Scientist: The target is RNA 2',3'-cyclic phosphodiesterase from Burkholderiales, and the binder is a nanobody; both are numbered sequentially along the chains shown.
Target sequence: MQTESSDGTSPARLFVGLWPDETVRDALFACAERWTWPPGARRVPRNKLHLTLFFLGAVPRERVAALEQGLALPAADGFELQLQRAEVWPNEVAVLRPLAVPPGLQLLHERLHGALAELGIAPSRERWLPHLTLARRARWAVPCDARPPIRWAVRGHALIESTPSSAYRVLREYR
Starting binder sequence: EVQLVESGGGVVQPGGSLRLSCVASRIIFSKSLMAWYRQTPGNQRDWLATITSKGRTFYADSVKGRFTVSRDNAKNTVYLQMNSLRPEDTALYYCRDLTGDYWGQGTLVTVSS

Modelled complex:
């Protein structure tokens, strides 16, 4: 185990994602209540529900300000995301997926990819499948599609820190 | 008005090469994030390659190793060098300014014997 150095800071564990408002969180939580969950499933708490765009991993704290500035993108119209398809993936993660990837979400993802590359963060390999995780360790969950689809008016992305206490802290919301 | 004009398309035999050009006007090209896409009839446009303002590049798996994107900021031009062309590369090819969200008109590439 490594103790903190003389500068006293540990790296920030960061990701970039879509951060739902309270109305969307209520709808997501209600949808999750209609699934059948096995013993041992670990549901994502309401206040941690999100759609990840990019994991950034451990980032030195001295780099966080530059990263925060570099993730500011040109203005763009908002878009609607409609989450409906319920799936349990081979890694035992229970998810909701959109019916279709809106053009605005594709543009946002591509712009973020370029911005991260400019900041020296390796680009994602690919096959990004937009999804919102409802639970982990959910191998034998019985999925239930969102009916009607959960409509999420997306106005921008956010930079989020996963703290050591497992809380998520929004460092900045971008519009 | 912003214009992105692709050129360099044409008919080529399998295994051949083409270089596409896209000339941009009325954008700050030196700060733009530029990309290439292609489209076959009845399908959505597929992303192929992106080049950042500082020249970093990344590619879709389907073209990695065969296609190379580059830019010449003095000429406001982004290029797509396409090598080892296959019949499935037949498509309308578009450039896009991702920063400003502008599309070009497209240039047709046909790969056939």
């Amino acid at each position: 185990m490594q103790t903190e150095s003389s500068d006293g800071t540990s790296p920030a564990r960061l990701f970039v994602g879509l951060w739902p408002d309270e109305t969307v969180r209520d709808a997501l939580f209600a949808c999750a209540e209609r699934w059948t969950w096995p013993p041992g499933a670990r549901r994502v708490p309401r206040n941690k529900l999100h759609l990840t765009l990019f994991f950034l991993g451990a980032v030195p704290r001295e780099r966080v300000a530059a990263l925060e500035q570099g993730l500011a993108l040109p203005a763009a119209d908002g878009f609607e995301l409609q989450l409906q398809r319920a799936e349990v993936w081979p890694n035992e993660v229970a998810v909701l997926r959109p019916l279709a990837v809106p053009p605005g979400l594709q543009l946002l993802h591509e712009r973020l990819h370029g911005a991260l590359a400019e900041l020296g963060i390796a680009p994602s390999r690919e096959r990004w499948l937009p999804h919102l995780t409802l639970a982990r360790r959910a191998r034998w969950a019985v999925p239930c599609d969102a009916r009607p689809p959960i409509r999420w008016a997306v106005r921008g992305h956010a930079l989020i820190e996963s703290t050591p206490s497992s809380a998520y802290r929004v460092l900045r919301e971008y519009r | 008005e912003v214009q992105l004009v692709e050129s360099g398309g044409g008919v080529v035999q399998p295994g051949g090469s083409l270089r596409l050009s896209c000339v941009a006007s009325r954008i700050i090209f030196s700060k733009s994030l530029m990309a290439w896409y292609r489209q076959t009839p009845g399908n959505q446009r597929d992303w192929l390659a992106t080049i950042t303002s500082k020249g970093r590049t990344f590619y879709a798996d389907s073209v990695k190793g065969r296609f190379t994107v580059s830019r010449d900021n003095a000429k406001n031009t982004v290029y797509l060098q396409m090598n080892s062309l296959r019949p499935e590369d037949t498509a309308l090819y578009y450039c896009r300014d991702l920063t400003g969200d502008y599309w070009g008109q497209g240039t047709l590439v046909t790969v056939s014997s």
The structures and binding effects we discuss are all computed; however plausible they look, none has been measured. Round one is R96→H, in the binder's CDR3. Is the interaction with the target likely to be reinforced by it?

Colleague: No, it is likely undermined, and the predicted loss is large. In the starting design, the binder's R96 forms a salt bridge with the target's E110. With H96 the model no longer settles on a placement, so there is no new contact to read. Histidine is shorter and mostly uncharged at neutral pH, so it may not replace that charge pairing. The starting design remains the current lead.

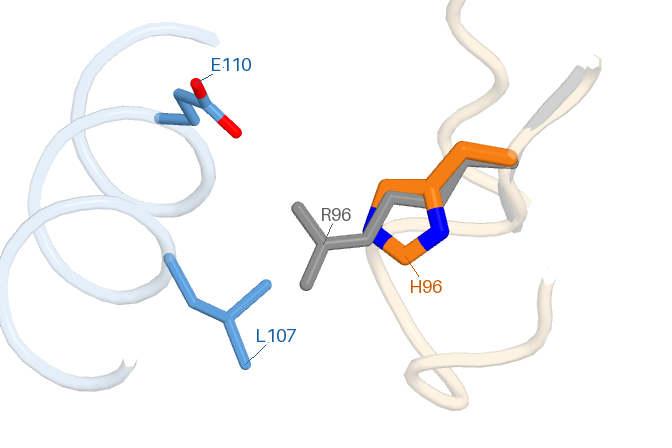
R96→H laid onto the earlier design's pose, with the old side chain gray, the new one orange and the target's L107 and E110 blue. The close-ups each come from a single predicted structure, whose polar contacts are dashed; the text follows the consensus of the predictions, so the two can differ.

Scientist: Next come three substitutions together: S53→Y and K54→N in CDR2, and T99→E in CDR3. Is this variant worse at binding than the current lead?

Colleague: Yes, much worse, as predicted. In the lead, S53 and K54 both hydrogen-bond to the target's E118 through their backbones, and K54 adds packing and a salt bridge there. T99 makes a backbone hydrogen bond to the target's R111. The variant has no dependable pose. N54 cannot supply lysine's charge, which may contribute, but the three changes cannot be separated. None is kept.

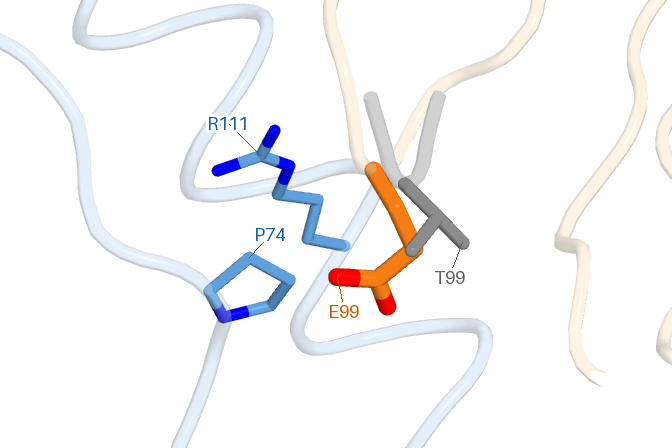
T99→E laid onto the earlier design's pose, with the target's P74 and R111.

Scientist: Then T99→R on its own. Does it weaken or strengthen the grip on the target?

Colleague: It weakens it, by a wide predicted margin. T99's contact is that backbone hydrogen bond to the target's R111, which any residue could in principle make. Yet with R99 the modelled placement is lost. Perhaps a charged side chain is poorly tolerated here in place of a small neutral one. T99 stays.

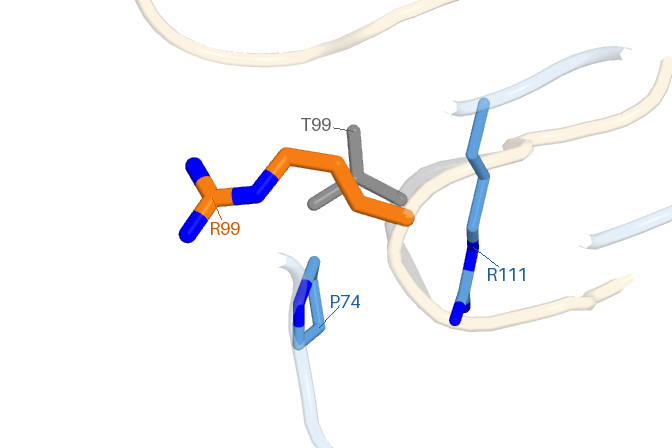
T99→R laid onto the earlier design's pose, with the target's P74 and R111.

Scientist: Back to CDR3 position 96, this time R96→A. Would you estimate that it improves, impairs or maintains binding?

Colleague: It likely impairs it, and severely. Alanine has neither the reach nor the charge to keep R96's salt bridge with the target's E110, and the prediction finds no reliable pose. In the present placement, the design may depend on that pairing. The lead is unchanged.

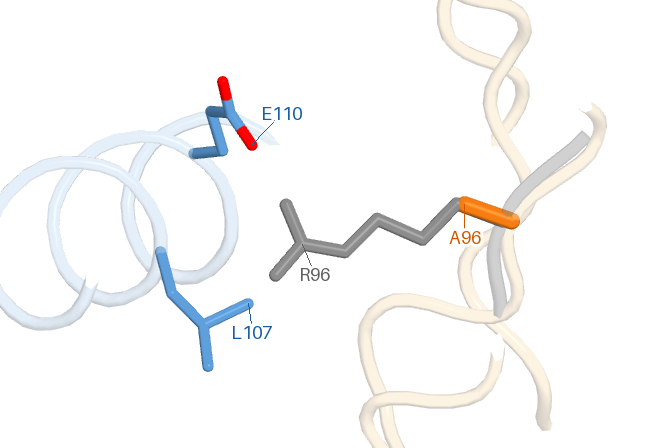
R96→A laid onto the earlier design's pose, with the target's L107 and E110.

Scientist: Two residues along in CDR3 is L98→Q. Is it correct to say that this variant outperforms the current lead?

Colleague: Incorrect; it is predicted to underperform badly. L98 packs against the target's E110 and makes a backbone hydrogen bond to R111. Q98 is similar in size but polar, and the model cannot place the variant with confidence. The likeliest reason is that this spot favors a greasy side chain. L98 is retained.

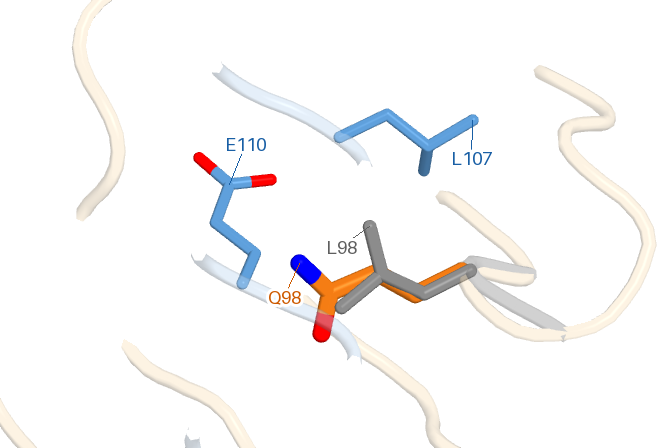
L98→Q laid onto the earlier design's pose, with the target's L107 and E110.

Scientist: In CDR2, R56→S. Is the interaction likely to be reinforced?

Colleague: No, likely undermined, again by a large margin. R56 lies along the target's A117, and its side chain hydrogen-bonds to that residue's backbone. Serine is much shorter, so it probably cannot cover the same ground, and no trustworthy pose emerges. R56 remains in the lead.

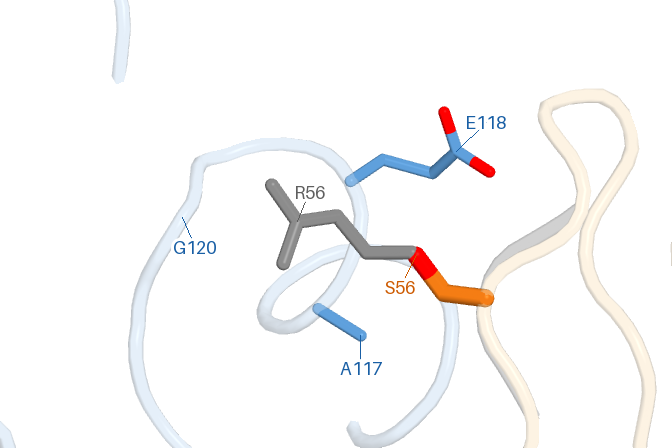
R56→S laid onto the earlier design's pose, with the target's A117, E118 and G120.

Scientist: Now CDR1, with L33→A. Is this variant worse at binding than the current lead?

Colleague: No, it is better, and the predicted gain is large. L33 packs on the target's G114; A33 instead rests on E118, and the whole pose shifts. The binder's D46 gains a salt bridge with the target's R127, though it also sits near the like-charged E126. W47 gains a backbone-to-backbone hydrogen bond with E126. In exchange, T52 loses its contacts with G114 and a hydrogen bond to E118, and K54 loses its backbone hydrogen bond to E118. A smaller side chain may simply let the binder settle differently. A33 is carried forward.

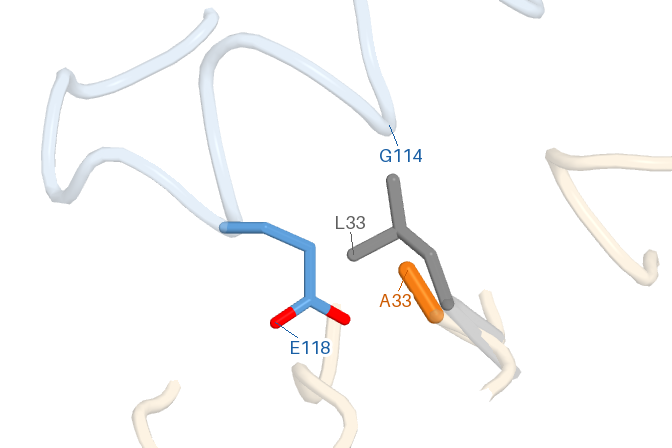
L33→A, with the old binder laid onto the new pose and the target's G114 and E118 shown.

Scientist: From that new lead, three at once: T50→Q and F58→M in CDR2, with D101→Y in CDR3. Weaker grip or stronger?

Colleague: Weaker, with a large predicted drop. In the shifted pose, T50 hydrogen-bonds to the target's H113, F58 nestles among A117, G120, I121, A122 and P123, and D101 touches L107. The variant has no settled placement. Methionine is greasy but not aromatic, so it may be a poorer fit than F58, though blame can't be assigned within the trio. All three revert.

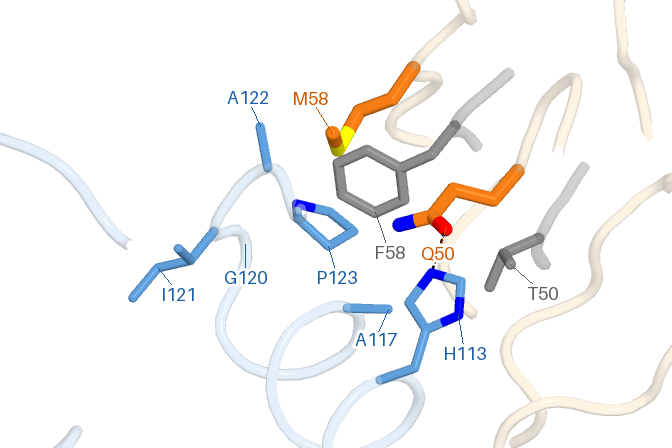
F58→M and T50→Q, with the target's H113, A117, G120, I121, A122 and P123.

Scientist: T50→Y alone, then. Does it improve, impair or maintain binding?

Colleague: It likely impairs it, and heavily. Here the change is isolated: replacing T50, with its hydrogen bond to the target's H113, is enough to lose the predicted pose. Tyrosine is far bulkier, so crowding is a reasonable suspicion. T50 stays.

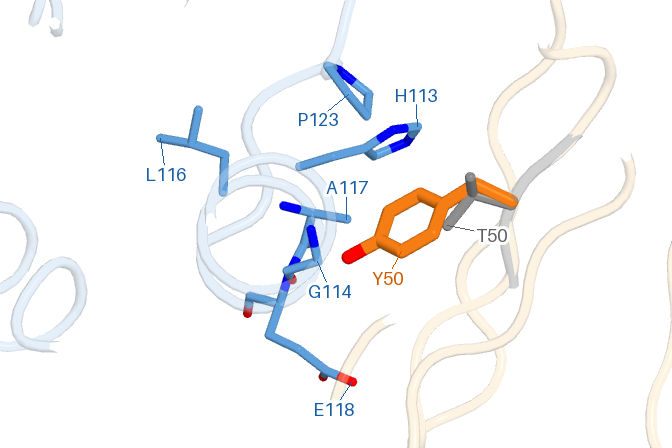
T50→Y laid onto the earlier design's pose, with the target's H113, G114, L116, A117, E118 and P123.

Scientist: Another triple: T50→Q again, with R96→K and L98→Y in CDR3. Is it correct that it outperforms the current lead?

Colleague: Incorrect; the predictions put it far behind. At stake are T50's hydrogen bond to the target's H113, R96's salt bridge with E110, and L98's packing on E110, H113 and G114. Lysine keeps the positive charge, so charge loss at 96 is not the explanation. Without a stable pose, the contacts don't say which change matters. The lead holds.

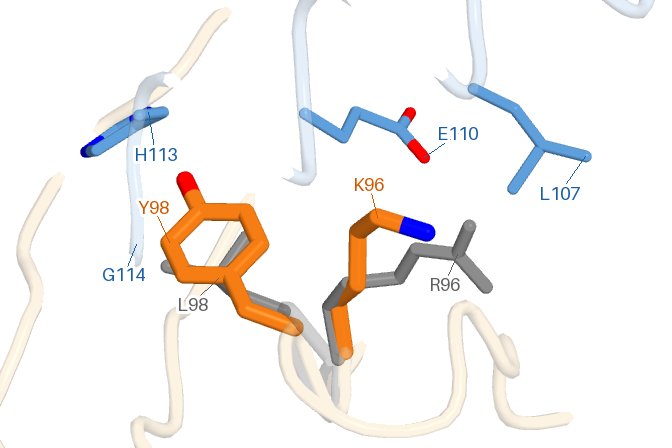
L98→Y and R96→K laid onto the earlier design's pose, with the target's L107, E110, H113 and G114.

Scientist: This round combines A33→V in CDR1, S53→R in CDR2 and D101→P in CDR3. Is the interaction likely to be reinforced?

Colleague: Yes, likely reinforced, by a clear margin. V33 reaches both G114 and E118 on the target, where A33 met only E118. R53 keeps the backbone hydrogen bond to E118 and swaps serine's side-chain hydrogen bond for packing and a salt bridge. P101 makes only slight contact with L107, which D101 had packed against. The binder's Q44 also gains packing on R127. Opposite charges at R53 and E118 plausibly help, but the gain belongs to the trio. All three are carried forward.

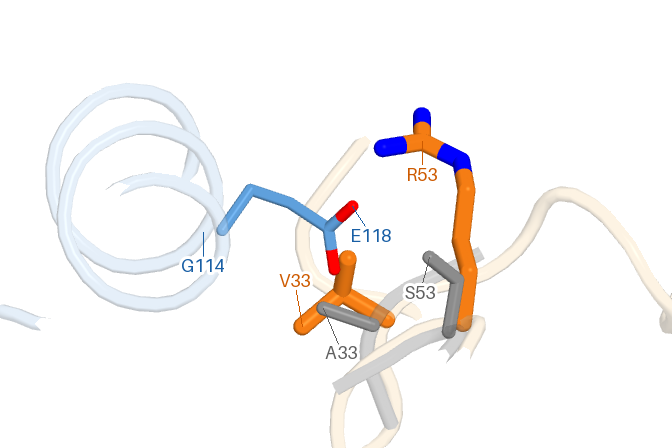
S53→R and A33→V, with the target's G114 and E118.

Scientist: Three CDR2 substitutions follow: R53→D, R56→I and F58→S. Is this variant worse than the current lead?

Colleague: Yes, far worse, by prediction. R53 has its salt bridge with the target's E118, R56 now packs on G120, and F58 covers A117, G120, I121 and A122. D53 would set a negative charge against E118, a likely source of repulsion, while S58 gives up most of the greasy surface. The pose is lost, and the shares of blame are unknown. None is adopted.

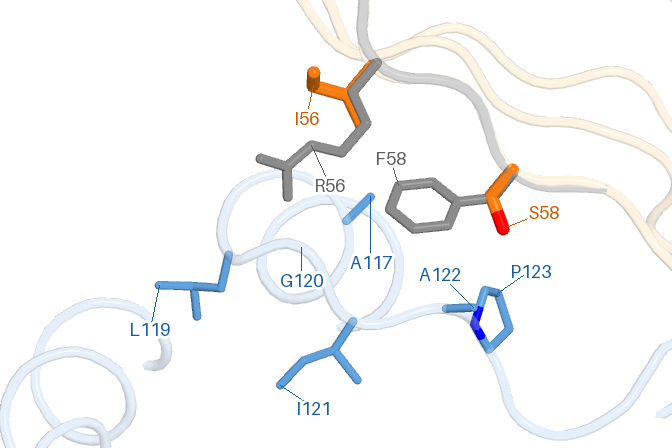
F58→S and R56→I laid onto the earlier design's pose, with the target's A117, L119, G120, I121, A122 and P123.

Scientist: T52→G, also in CDR2. Does it weaken or strengthen the grip?

Colleague: Neither; the predicted grip is essentially unchanged. T52 packs on the target's A117 and E118, while G52 only grazes E118. That packing probably contributes little. With no gain, T52 is kept.

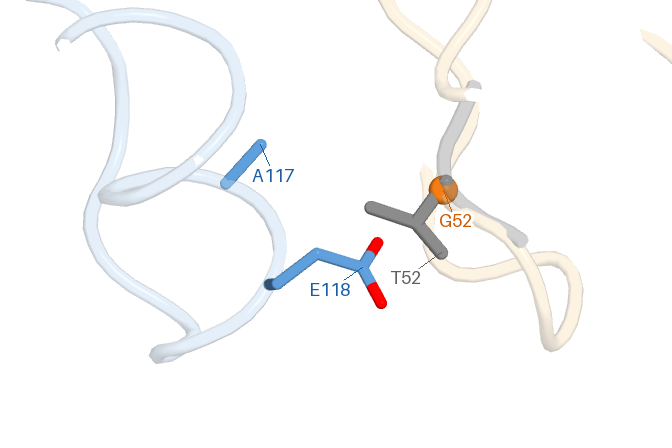
T52→G, with the target's A117 and E118.

Scientist: Now T50→A and F58→L in CDR2, plus G100→D in CDR3. Improved, impaired or maintained?

Colleague: Likely impaired, by a large margin. A50 loses the hydrogen bond to the target's H113, L58 no longer reaches I121, and D100 loses G100's faint touch on L107. The binder's W47 picks up a hydrogen bond to H113 and packing on A122, but V33 comes off G114 and R53 stops packing on E118. Alanine's lack of a polar group explains the loss at 50, though not how much each change costs. The lead stands.

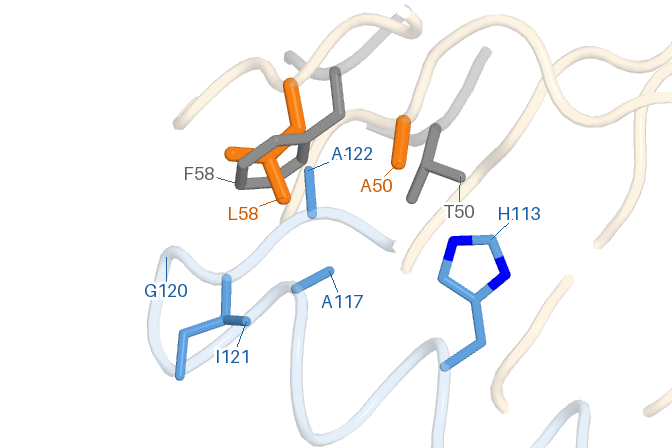
F58→L and T50→A, with the target's H113, A117, G120, I121 and A122.

Scientist: T52→S, a milder change at 52. Does it outperform the current lead?

Colleague: Incorrect to say so; predicted performance is on par. S52 still brushes A117 and E118 on the target, more lightly than T52 does. As with glycine, trimming this side chain seems to cost little. T52 remains.

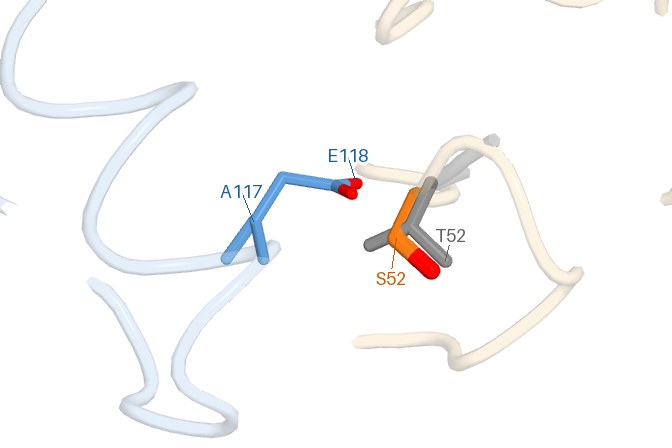
T52→S, with the target's A117 and E118.

Scientist: Next, T52→D in CDR2 with T99→D and P101→M in CDR3. Is the interaction likely to be reinforced?

Colleague: No, likely undermined, and strongly. The binder is modelled in a different place on the target: D52 lies near the like-charged E62, D99 makes a backbone hydrogen bond to R61, and M101 packs on V64, R169 and L171. Added negative charge may disfavor the original site, but the three changes are not separable. All are dropped.

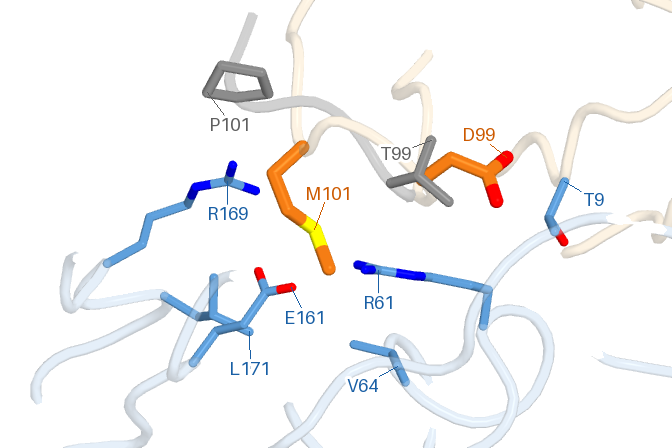
P101→M and T99→D, with the old binder laid onto the new pose and the target's T9, R61, V64, E161, R169 and L171 shown.

Scientist: And R96→V in CDR3. Is this variant worse than the current lead?

Colleague: No, it is predicted to be better, by a clear margin. That is surprising, since R96 packs on and salt-bridges the target's E110, while V96 has no lasting contact. The gains lie elsewhere: Y37 hydrogen-bonds to H113, G100 makes a backbone hydrogen bond to R111, and P101 packs on L107. Losing the long charged side chain may let CDR3 settle closer. H96 and A96 failed in the starting placement, before the shift, so the salt bridge may have mattered only there. V96 is carried forward.

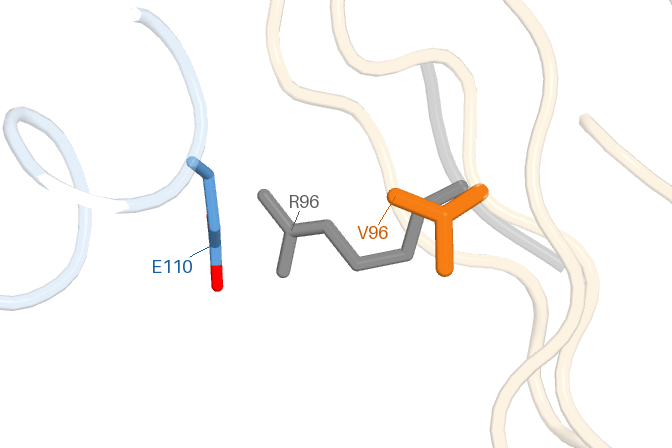
R96→V, with the target's E110.

Scientist: So where does the design end up?

Colleague: This last lead is the best overall, predicted to bind far better than the start, with a confidently modelled interface. It carries V33, R53, V96 and P101.
Final binder sequence: EVQLVESGGGVVQPGGSLRLSCVASRIIFSKSVMAWYRQTPGNQRDWLATITRKGRTFYADSVKGRFTVSRDNAKNTVYLQMNSLRPEDTALYYCVDLTGPYWGQGTLVTVSS

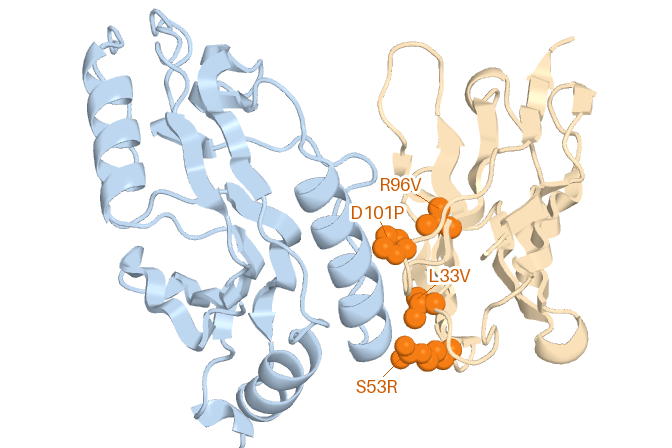
The whole final complex, target pale blue and binder pale orange, with the side chains that differ from the start as orange spheres.

Scientist: What does this target want from a binder?

Colleague: The predictions favor a compact aliphatic residue at 33, beside G114 and E118: alanine beats leucine, and valine belongs to a winning trio. They favor a positive charge at 53, facing E118; aspartate there appears only in a losing trio. Position 50 wants threonine, hydrogen-bonded to H113: tyrosine fails alone, glutamine and alanine only in company. Position 58 seems to want phenylalanine against A117, G120 and A122, though its replacements were never tested singly. At 98, leucine suits E110, H113 and G114, and glutamine fails alone. At 99, avoid charge: arginine fails alone, the acids in combinations. R56 is worth keeping, since serine fails in the starting pose. Position 52 tolerates trimming. At 96, valine wins only in the shifted pose, so context matters. The framework helps too, with W47 and S62 at E126, Q44 and D46 at R127, and W103 at E110. Above all, be wary of adding negative charge near E110, E118 and E126.